Researcher: The target is the peptidase S7 domain of the Banzi virus genome polyprotein: SGVLWDVPLAPKVEACEHLEDGVFRIIQKGLFGSSQVGIGVAKDGVFHTMWHVTRGAFLMHSGKQLTPTWGSVRKDLVCYGGTWKLDGAWNGVDEVQLIAVPPGKPATNVQTKPGTFVLPTGDEAGAVLLDFPSGTSGSPIIDRHGNILGLYGNGIVLENGAYASAISQAQPGSVAEVET

The starting binder is a nanobody, numbered sequentially rather than by an antibody scheme: QVQLVESGGGLVQPGGSLRLSCVASGFSSSGSLVVFMGWFRQAPGKEREGLSRIGTKNINFTSYSDSVKGRFTISRDNAKNTVYLQMNSLKPEDTAVYYCARGYFGGLRSSSYKYWGQGTQVTVSS

Predicted structure:
Amino acid sequence: SGVLWDVPLAPKVEACEHLEDGVFRIIQKGLFGSSQVGIGVAKDGVFHTMWHVTRGAFLMHSGKQLTPTWGSVRKDLVCYGGTWKLDGAWNGVDEVQLIAVPPGKPATNVQTKPGTFVLPTGDEAGAVLLDFPSGTSGSPIIDRHGNILGLYGNGIVLENGAYASAISQAQPGSVAEVET
Amino acid sequence: QVQLVESGGGLVQPGGSLRLSCVASGFSSSGSLVVFMGWFRQAPGKEREGLSRIGTKNINFTSYSDSVKGRFTISRDNAKNTVYLQMNSLKPEDTAVYYCARGYFGGLRSSSYKYWGQGTQVTVSS
Repeated sequence: SGVLWDVPLAPKVEACEHLEDGVFRIIQKGLFGSSQVGIGVAKDGVFHTMWHVTRGAFLMHSGKQLTPTWGSVRKDLVCYGGTWKLDGAWNGVDEVQLIAVPPGKPATNVQTKPGTFVLPTGDEAGAVLLDFPSGTSGSPIIDRHGNILGLYGNGIVLENGAYASAISQAQPGSVAEVET
Repeated sequence: QVQLVESGGGLVQPGGSLRLSCVASGFSSSGSLVVFMGWFRQAPGKEREGLSRIGTKNINFTSYSDSVKGRFTISRDNAKNTVYLQMNSLKPEDTAVYYCARGYFGGLRSSSYKYWGQGTQVTVSS
């Protein structure tokens, strides 16, 4: 998008009791139209997405304003309406499924076997070698049991040109100030 | 009011077939982009067992437990808001109450599903 959000957080804590669980598009409205900037996952009244998608901005949903309640620039994660609720973890062996929701296209399911990679933070993490447009960030990665293992979109371009996205996940129930 | 209603159960001989239906009603079309439906069963004294799942809203993905793979087939009719379970080569061990379930990230574990039907009895005996 061409819109820079320099708005300081003006936290207004609102309950997300009206937020139905599921997968939703995040739309940024500008002067010349709207674009999908990412995807979010609602679970247990909390909306989860990648930090780089919203940069901590307020979100609007069904006429209600959502304020960020936890976030980490380092993990590239943010949530709205409560504490982090996603609690799955890749088991190191099974294939996973990205529920990809690219801009302007219906949701699709892509099954893949993650690799293990060392992230720029030095941590080892599972990653999927799937390349989708940037507005796909925040799409969930799930296992065959329906556990949400993490979110798609925090990745790097490897030396061979392939894109690898971490399976980005936080600890459930984390309560912290927004990390910058 | 949201509802899942199973039908198609009954008594069948070993080796026979049944087709279960699950009709969903009252669910918002403006909700999640992703929904899964699943079939489960529970025999007396046993834990509820996940059998199969299918994605909805353009998610073309199915999966099966090892216990039914090759014998059971899950399918859907979006126009009728209905999910089916075609059960072939039935065995006495398949005797159970069969449940339909709906969730947004569904798997073979019951905790992945928020909404449940009341169940339909399937009995396999000679």

How does it sit?

Modeller: All structures and outcomes here are computed predictions, untested by experiment. In CDR1, Ser32 and Leu33 hydrogen-bond to the backbone of target Val23, while Val34 and Phe36 meet target Ile99. CDR2 lies along target Pro106 to Asn109. In CDR3, Phe105 rests against target Gly22, Val23, Val41 and Ile148.

Researcher: That is our first template. Does lysine in place of Gly31 weaken or strengthen its grip?

Modeller: Neither, the predicted grip is essentially unchanged. This CDR1 glycine grazes target Glu20 and Phe24. Lysine bonds to Glu20 through its backbone, so its charge apparently adds little.

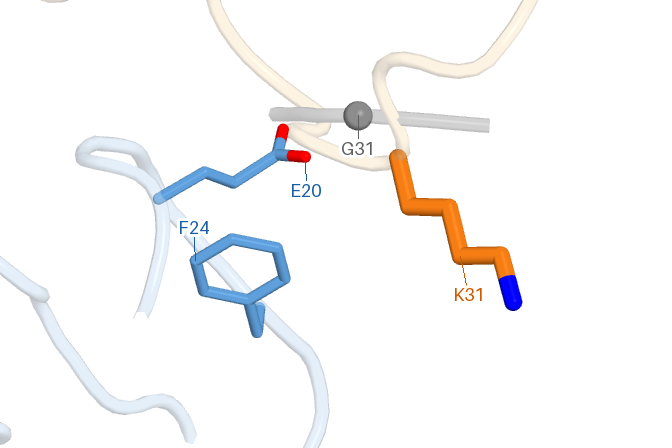
Lysine in place of Gly31, with the old residue gray, the new orange, and target Glu20 and Phe24 blue. The close-ups each come from a single predicted structure, whose polar contacts are dashed; the text follows the consensus of the predictions, so the two can differ.

Researcher: Do tyrosine in place of Phe105, serine in place of Arg109 and aspartate in place of Ser112 make it stick better?

Modeller: No, predicted binding stays roughly level. Tyr105 adds hydrogen bonds to the backbone of target Gly22 and Ala42, and Asp112 forms a salt bridge with target Lys43. Binder positions 109 and 112 both release target His145, perhaps cancelling the gains.

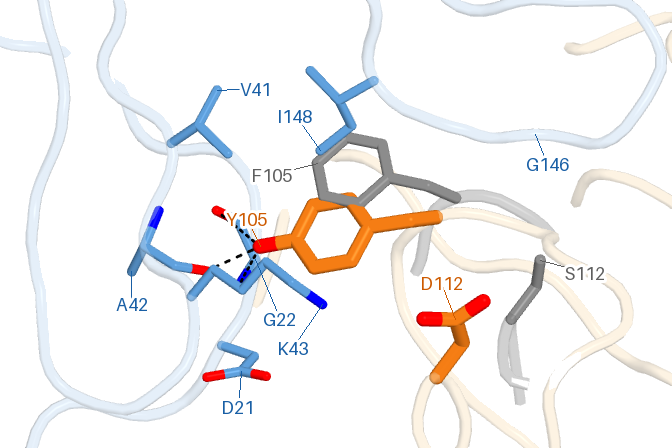
Tyrosine in place of Phe105 and aspartate in place of Ser112, with target Gly22, Ala42 and Lys43.

Researcher: With tryptophan in place of both Arg53 and Gly107, and glutamate in place of Leu108, does it hold as well?

Modeller: Yes, and far better in the prediction, so this becomes the template. Positions 107 and 108 previously only skimmed target Arg144. Both now lie against it and pair with its backbone, with Glu108 adding a salt bridge. Trp107 also reaches target Gln97, which position 53 releases. Charge pairing plausibly helps, but this variant isolates no single edit.

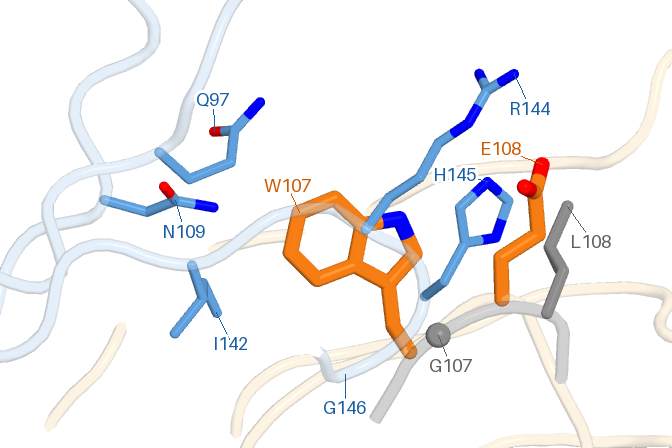
Tryptophan in place of Gly107 and glutamate in place of Leu108, with target Gln97 and Arg144.

Researcher: How do arginine in place of both Ser30 and Trp53, and aspartate in place of Asn60, affect the grip?

Modeller: They weaken the predicted grip. Arg53 regains target Gln97, Arg30 bonds to target Val3 and Ser62, and position 60 still has no lasting contact. However, Leu33 loses its packing with target Val23 and Phe24, and Val34 leaves target Ile99, possibly a poor trade.

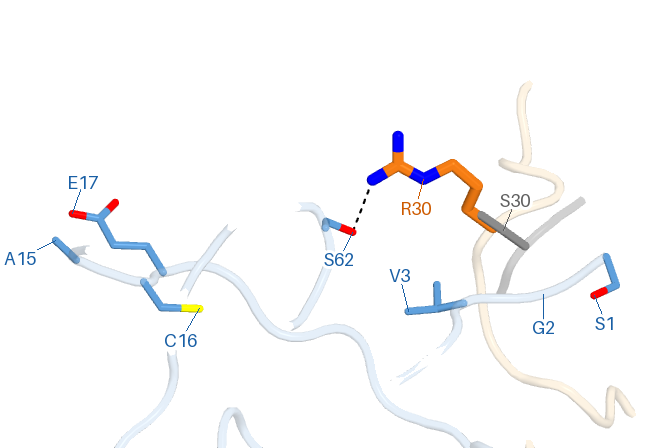
Arginine in place of Ser30, with target Val3 and Ser62.

Researcher: Does it stick better with leucine in place of Tyr104, glycine in place of Trp107, and serine in place of both Glu108 and Arg109?

Modeller: No, modelled binding stays about the same. The pose shifts, Leu104 loses target Asp21, and the tryptophan packing and salt bridge at target Arg144 disappear. The serines pair with the backbone of target Arg144 and His145, which may compensate.

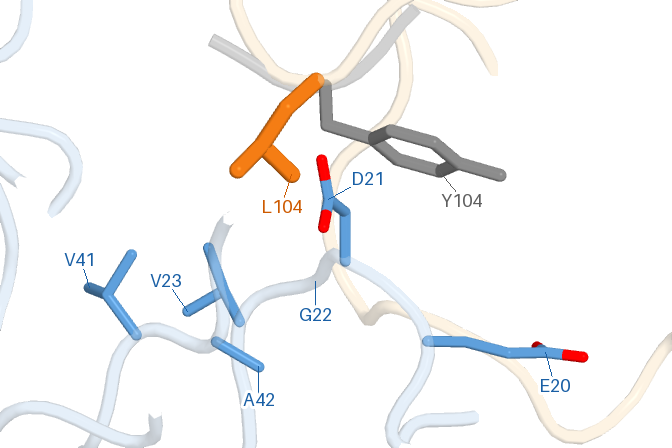
Leucine in place of Tyr104, with target Asp21 and Gly22.

Researcher: Does it hold as well with valine in place of Ser32, serine in place of Phe105, tryptophan in place of Glu108 and lysine in place of Arg109?

Modeller: No, its predicted hold is far worse. No reliable pose emerges. The edits replace residues that engaged target Val23, Ile148, Arg144 and His145, so the blame cannot be apportioned.

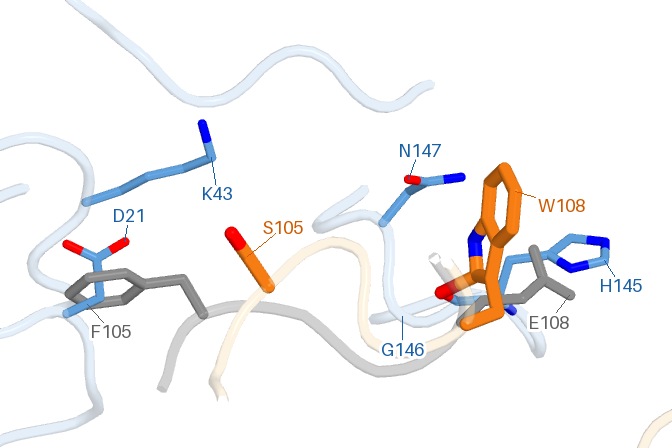
Serine in place of Phe105 and tryptophan in place of Glu108, with target Lys43 and His145 and the old binder overlaid on the new pose.

Researcher: What happens to the grip with arginine in place of Ser30, phenylalanine in place of Tyr104 and aspartate in place of Ser112?

Modeller: The computed grip is essentially unchanged. Phe104 covers target Asp21 and Gly22 as tyrosine did, suggesting the hydroxyl is dispensable. Binder positions 30 and 112 stay at the fringe.

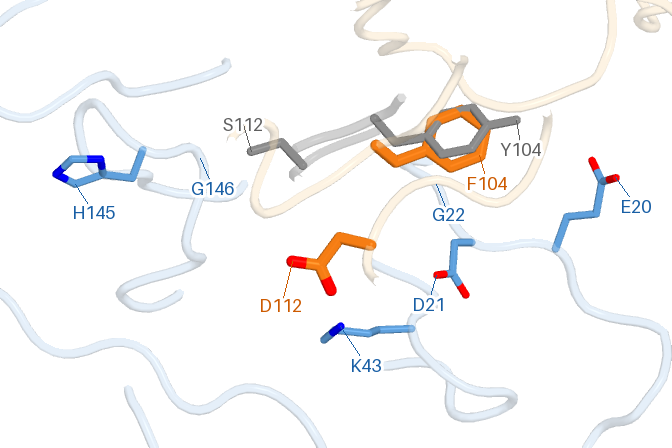
Phenylalanine in place of Tyr104 and aspartate in place of Ser112, with target Asp21, Gly22 and Lys43.

Researcher: Does binding improve with arginine in place of Ser30, valine in place of Ser32, and aspartate in place of both Glu108 and Ser112?

Modeller: No, predicted binding is far worse, and the pose is uncertain. The edits at 30 and 112 were just tolerated, so suspicion falls on the others. Valine lacks serine's hydroxyl for bonding to target Val23, and aspartate has less reach toward target Arg144.

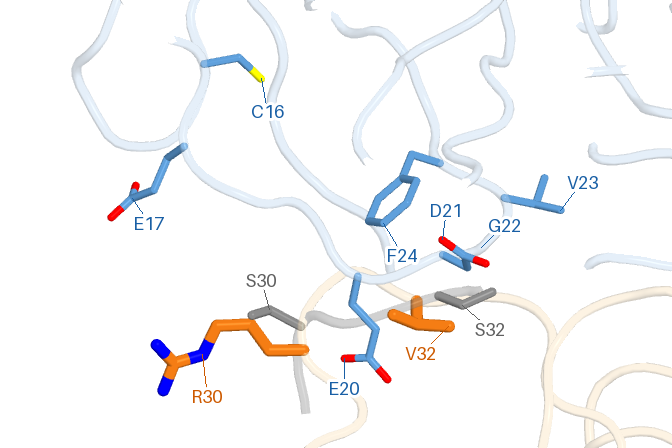
Valine in place of Ser32 and arginine in place of Ser30, with target Gly22, Val23 and Phe24.

Researcher: With serine in place of Trp107 alone, does it hold as well?

Modeller: No, it is predicted to hold less well. Serine bonds to the backbone of target His145 but gives up target Gln97 and Arg144. The broad ring seems useful in this template.

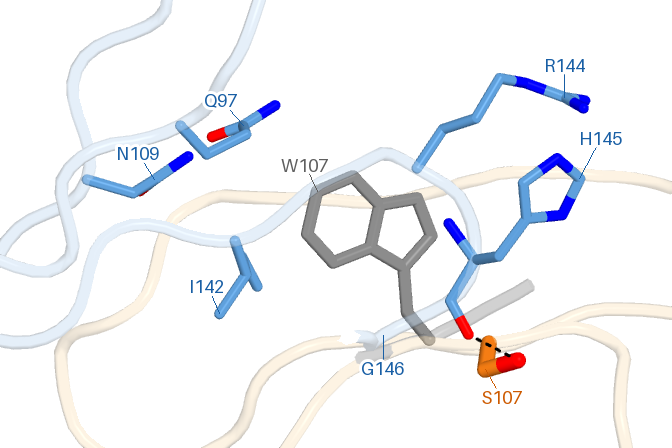
Serine in place of Trp107, with target Gln97, Arg144 and His145.

Researcher: Does tyrosine in place of Phe105 alone weaken or strengthen the grip?

Modeller: Neither, in the prediction. The ring keeps most of its neighbours and gains bonds to the backbone of target Gly22 and Ala42. Those may merely repay the cost of taking a hydroxyl out of water.

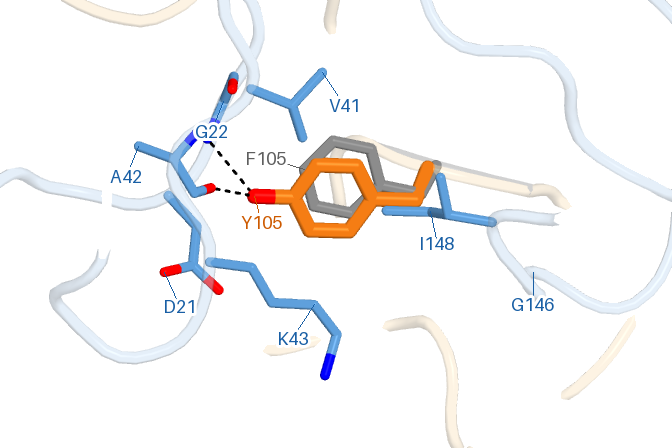
Tyrosine in place of Phe105, with target Gly22, Val41, Ala42 and Ile148.

Researcher: Does tryptophan in place of Glu108 alone make it stick better?

Modeller: No, it makes computed binding far worse. Tryptophan still touches target Arg144 and bonds to its backbone, but the salt bridge is gone. Since serine was tolerated here alongside other edits, bulk may matter as well as lost charge.

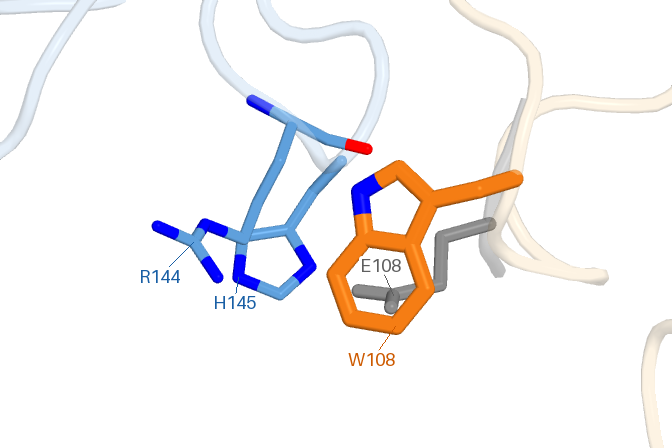
Tryptophan in place of Glu108, with target Arg144 and His145.

Researcher: Does the variant with lysine in place of Leu33 hold as well?

Modeller: No, its expected hold is far weaker, with no dependable pose. Leucine lay against target Val23, Phe24 and Arg25. Lysine would bring a positive charge beside that arginine, so repulsion is a likely cause.

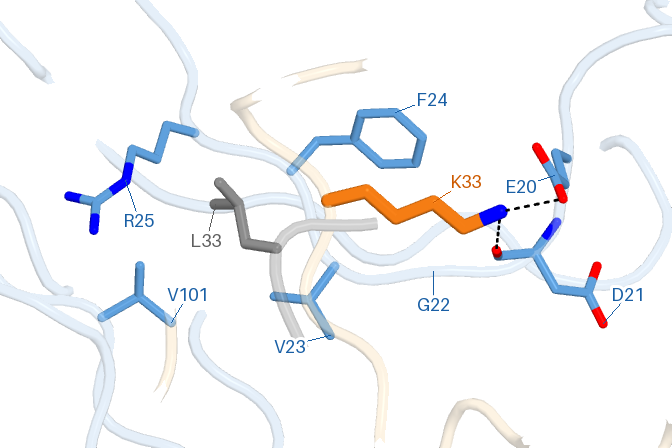
Lysine in place of Leu33, with target Val23, Phe24 and Arg25.

Researcher: How does the grip respond to leucine in place of Ser30, isoleucine in place of Phe105 and histidine in place of Ser112?

Modeller: The modelled grip weakens. Ile105 keeps target Lys43 and Ile148 but loses Asp21, Gly22, Val23 and Val41. His112 meets target Lys43, while Leu30 finds no stable partner. The missing ring is the likeliest cause, though it is not isolated.

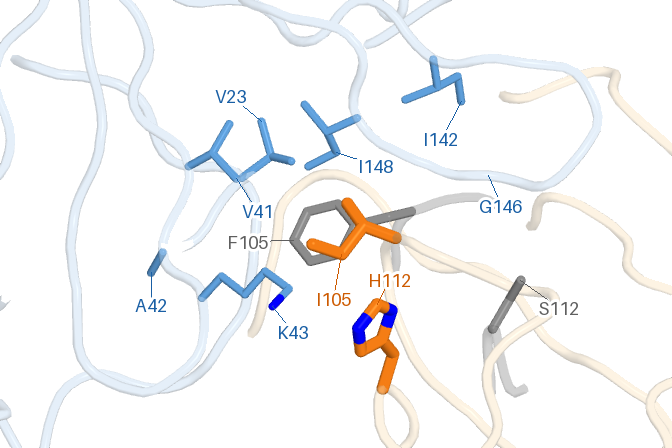
Isoleucine in place of Phe105 and histidine in place of Ser112, with target Val41, Lys43 and Ile148.

Researcher: Does serine in place of Arg109 alone make it stick better?

Modeller: Yes, predicted binding improves, and this becomes the template. Arginine leaned on target His145, whereas serine has no persistent contact here. Leu33 picks up target Val101, but the contacts do not clearly explain the gain.

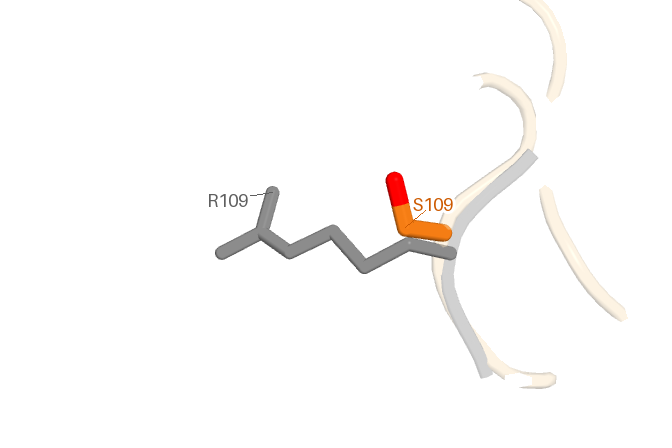
Serine in place of Arg109, with the old binder overlaid on the new pose and no target residue near enough to draw.

Researcher: Does it hold as well with arginine in place of both Ser30 and Trp53, glutamate in place of Leu33 and glycine in place of Trp107?

Modeller: Yes, it is predicted to hold even better, and becomes the template. Glu33 sheds some of leucine's packing but keeps the backbone bond to target Val23 and forms a salt bridge with target Arg25. Arg30, Arg53 and Gly107 only brush the target. The bridge is an attractive explanation, given lysine's opposite result, but the edits came together.

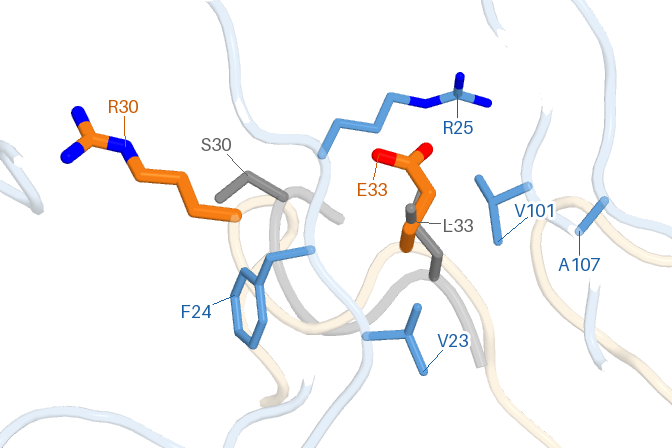
Glutamate in place of Leu33 and arginine in place of Ser30, with target Val23, Phe24 and Arg25.

Researcher: Do arginine in place of Tyr104, tyrosine in place of Gly107 and asparagine in place of Glu108 weaken or strengthen the grip?

Modeller: They greatly weaken the predicted grip. Arg104 forms salt bridges with target Asp21 and Asp44, and Tyr107 bonds to target Lys43 and Asp87. But the pose shifts, Asn108 leaves target Arg144, and binder Asn58 loses target Pro106 and Ala107. The new contacts apparently cannot replace those anchors.

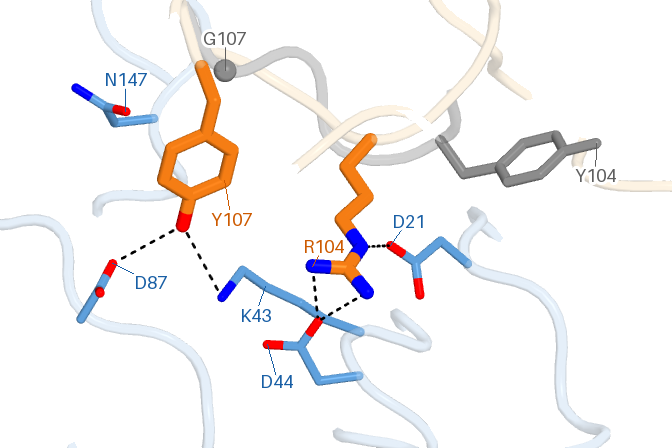
Arginine in place of Tyr104 and tyrosine in place of Gly107, with target Asp21, Lys43, Asp44 and Asp87 and the old binder overlaid on the new pose.

Researcher: Which design is best overall?

Modeller: The current template, predicted to bind far better than the start. It carries arginine in place of Ser30, glutamate in place of both Leu33 and Leu108, and serine in place of Arg109, which now hydrogen-bonds to target His145. Its sequence is: QVQLVESGGGLVQPGGSLRLSCVASGFSSRGSEVVFMGWFRQAPGKEREGLSRIGTKNINFTSYSDSVKGRFTISRDNAKNTVYLQMNSLKPEDTAVYYCARGYFGGESSSSYKYWGQGTQVTVSS

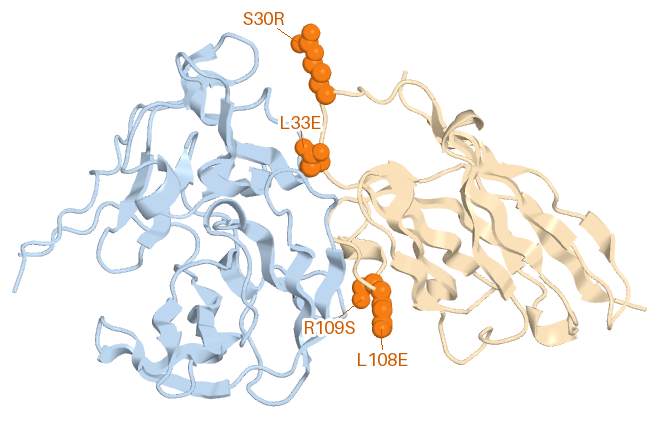
The final complex, with the target pale blue, the binder pale orange and side chains that differ from the start as orange spheres.

Researcher: What does this target want from a binder?

Modeller: The predictions favor glutamates at binder positions 33 and 108, each pairing with the target backbone while meeting a target arginine, Arg25 and Arg144 respectively. They also favor phenylalanine or tyrosine at 105 against target Gly22, Val41 and Ile148, and serine over arginine at 109. The best design keeps Ser32 bonded to target Val23, hydrophobic Val34 and Phe36 on target Ile99, and CDR2 along target Pro106 to Asn109. At binder position 107, tryptophan beats serine, though the best design manages with glycine.

The predictions argue most clearly against lysine at 33 and tryptophan at 108. From combined edits only, they also disfavor valine at 32, losing the ring at 105, and new polar contacts that displace existing anchors.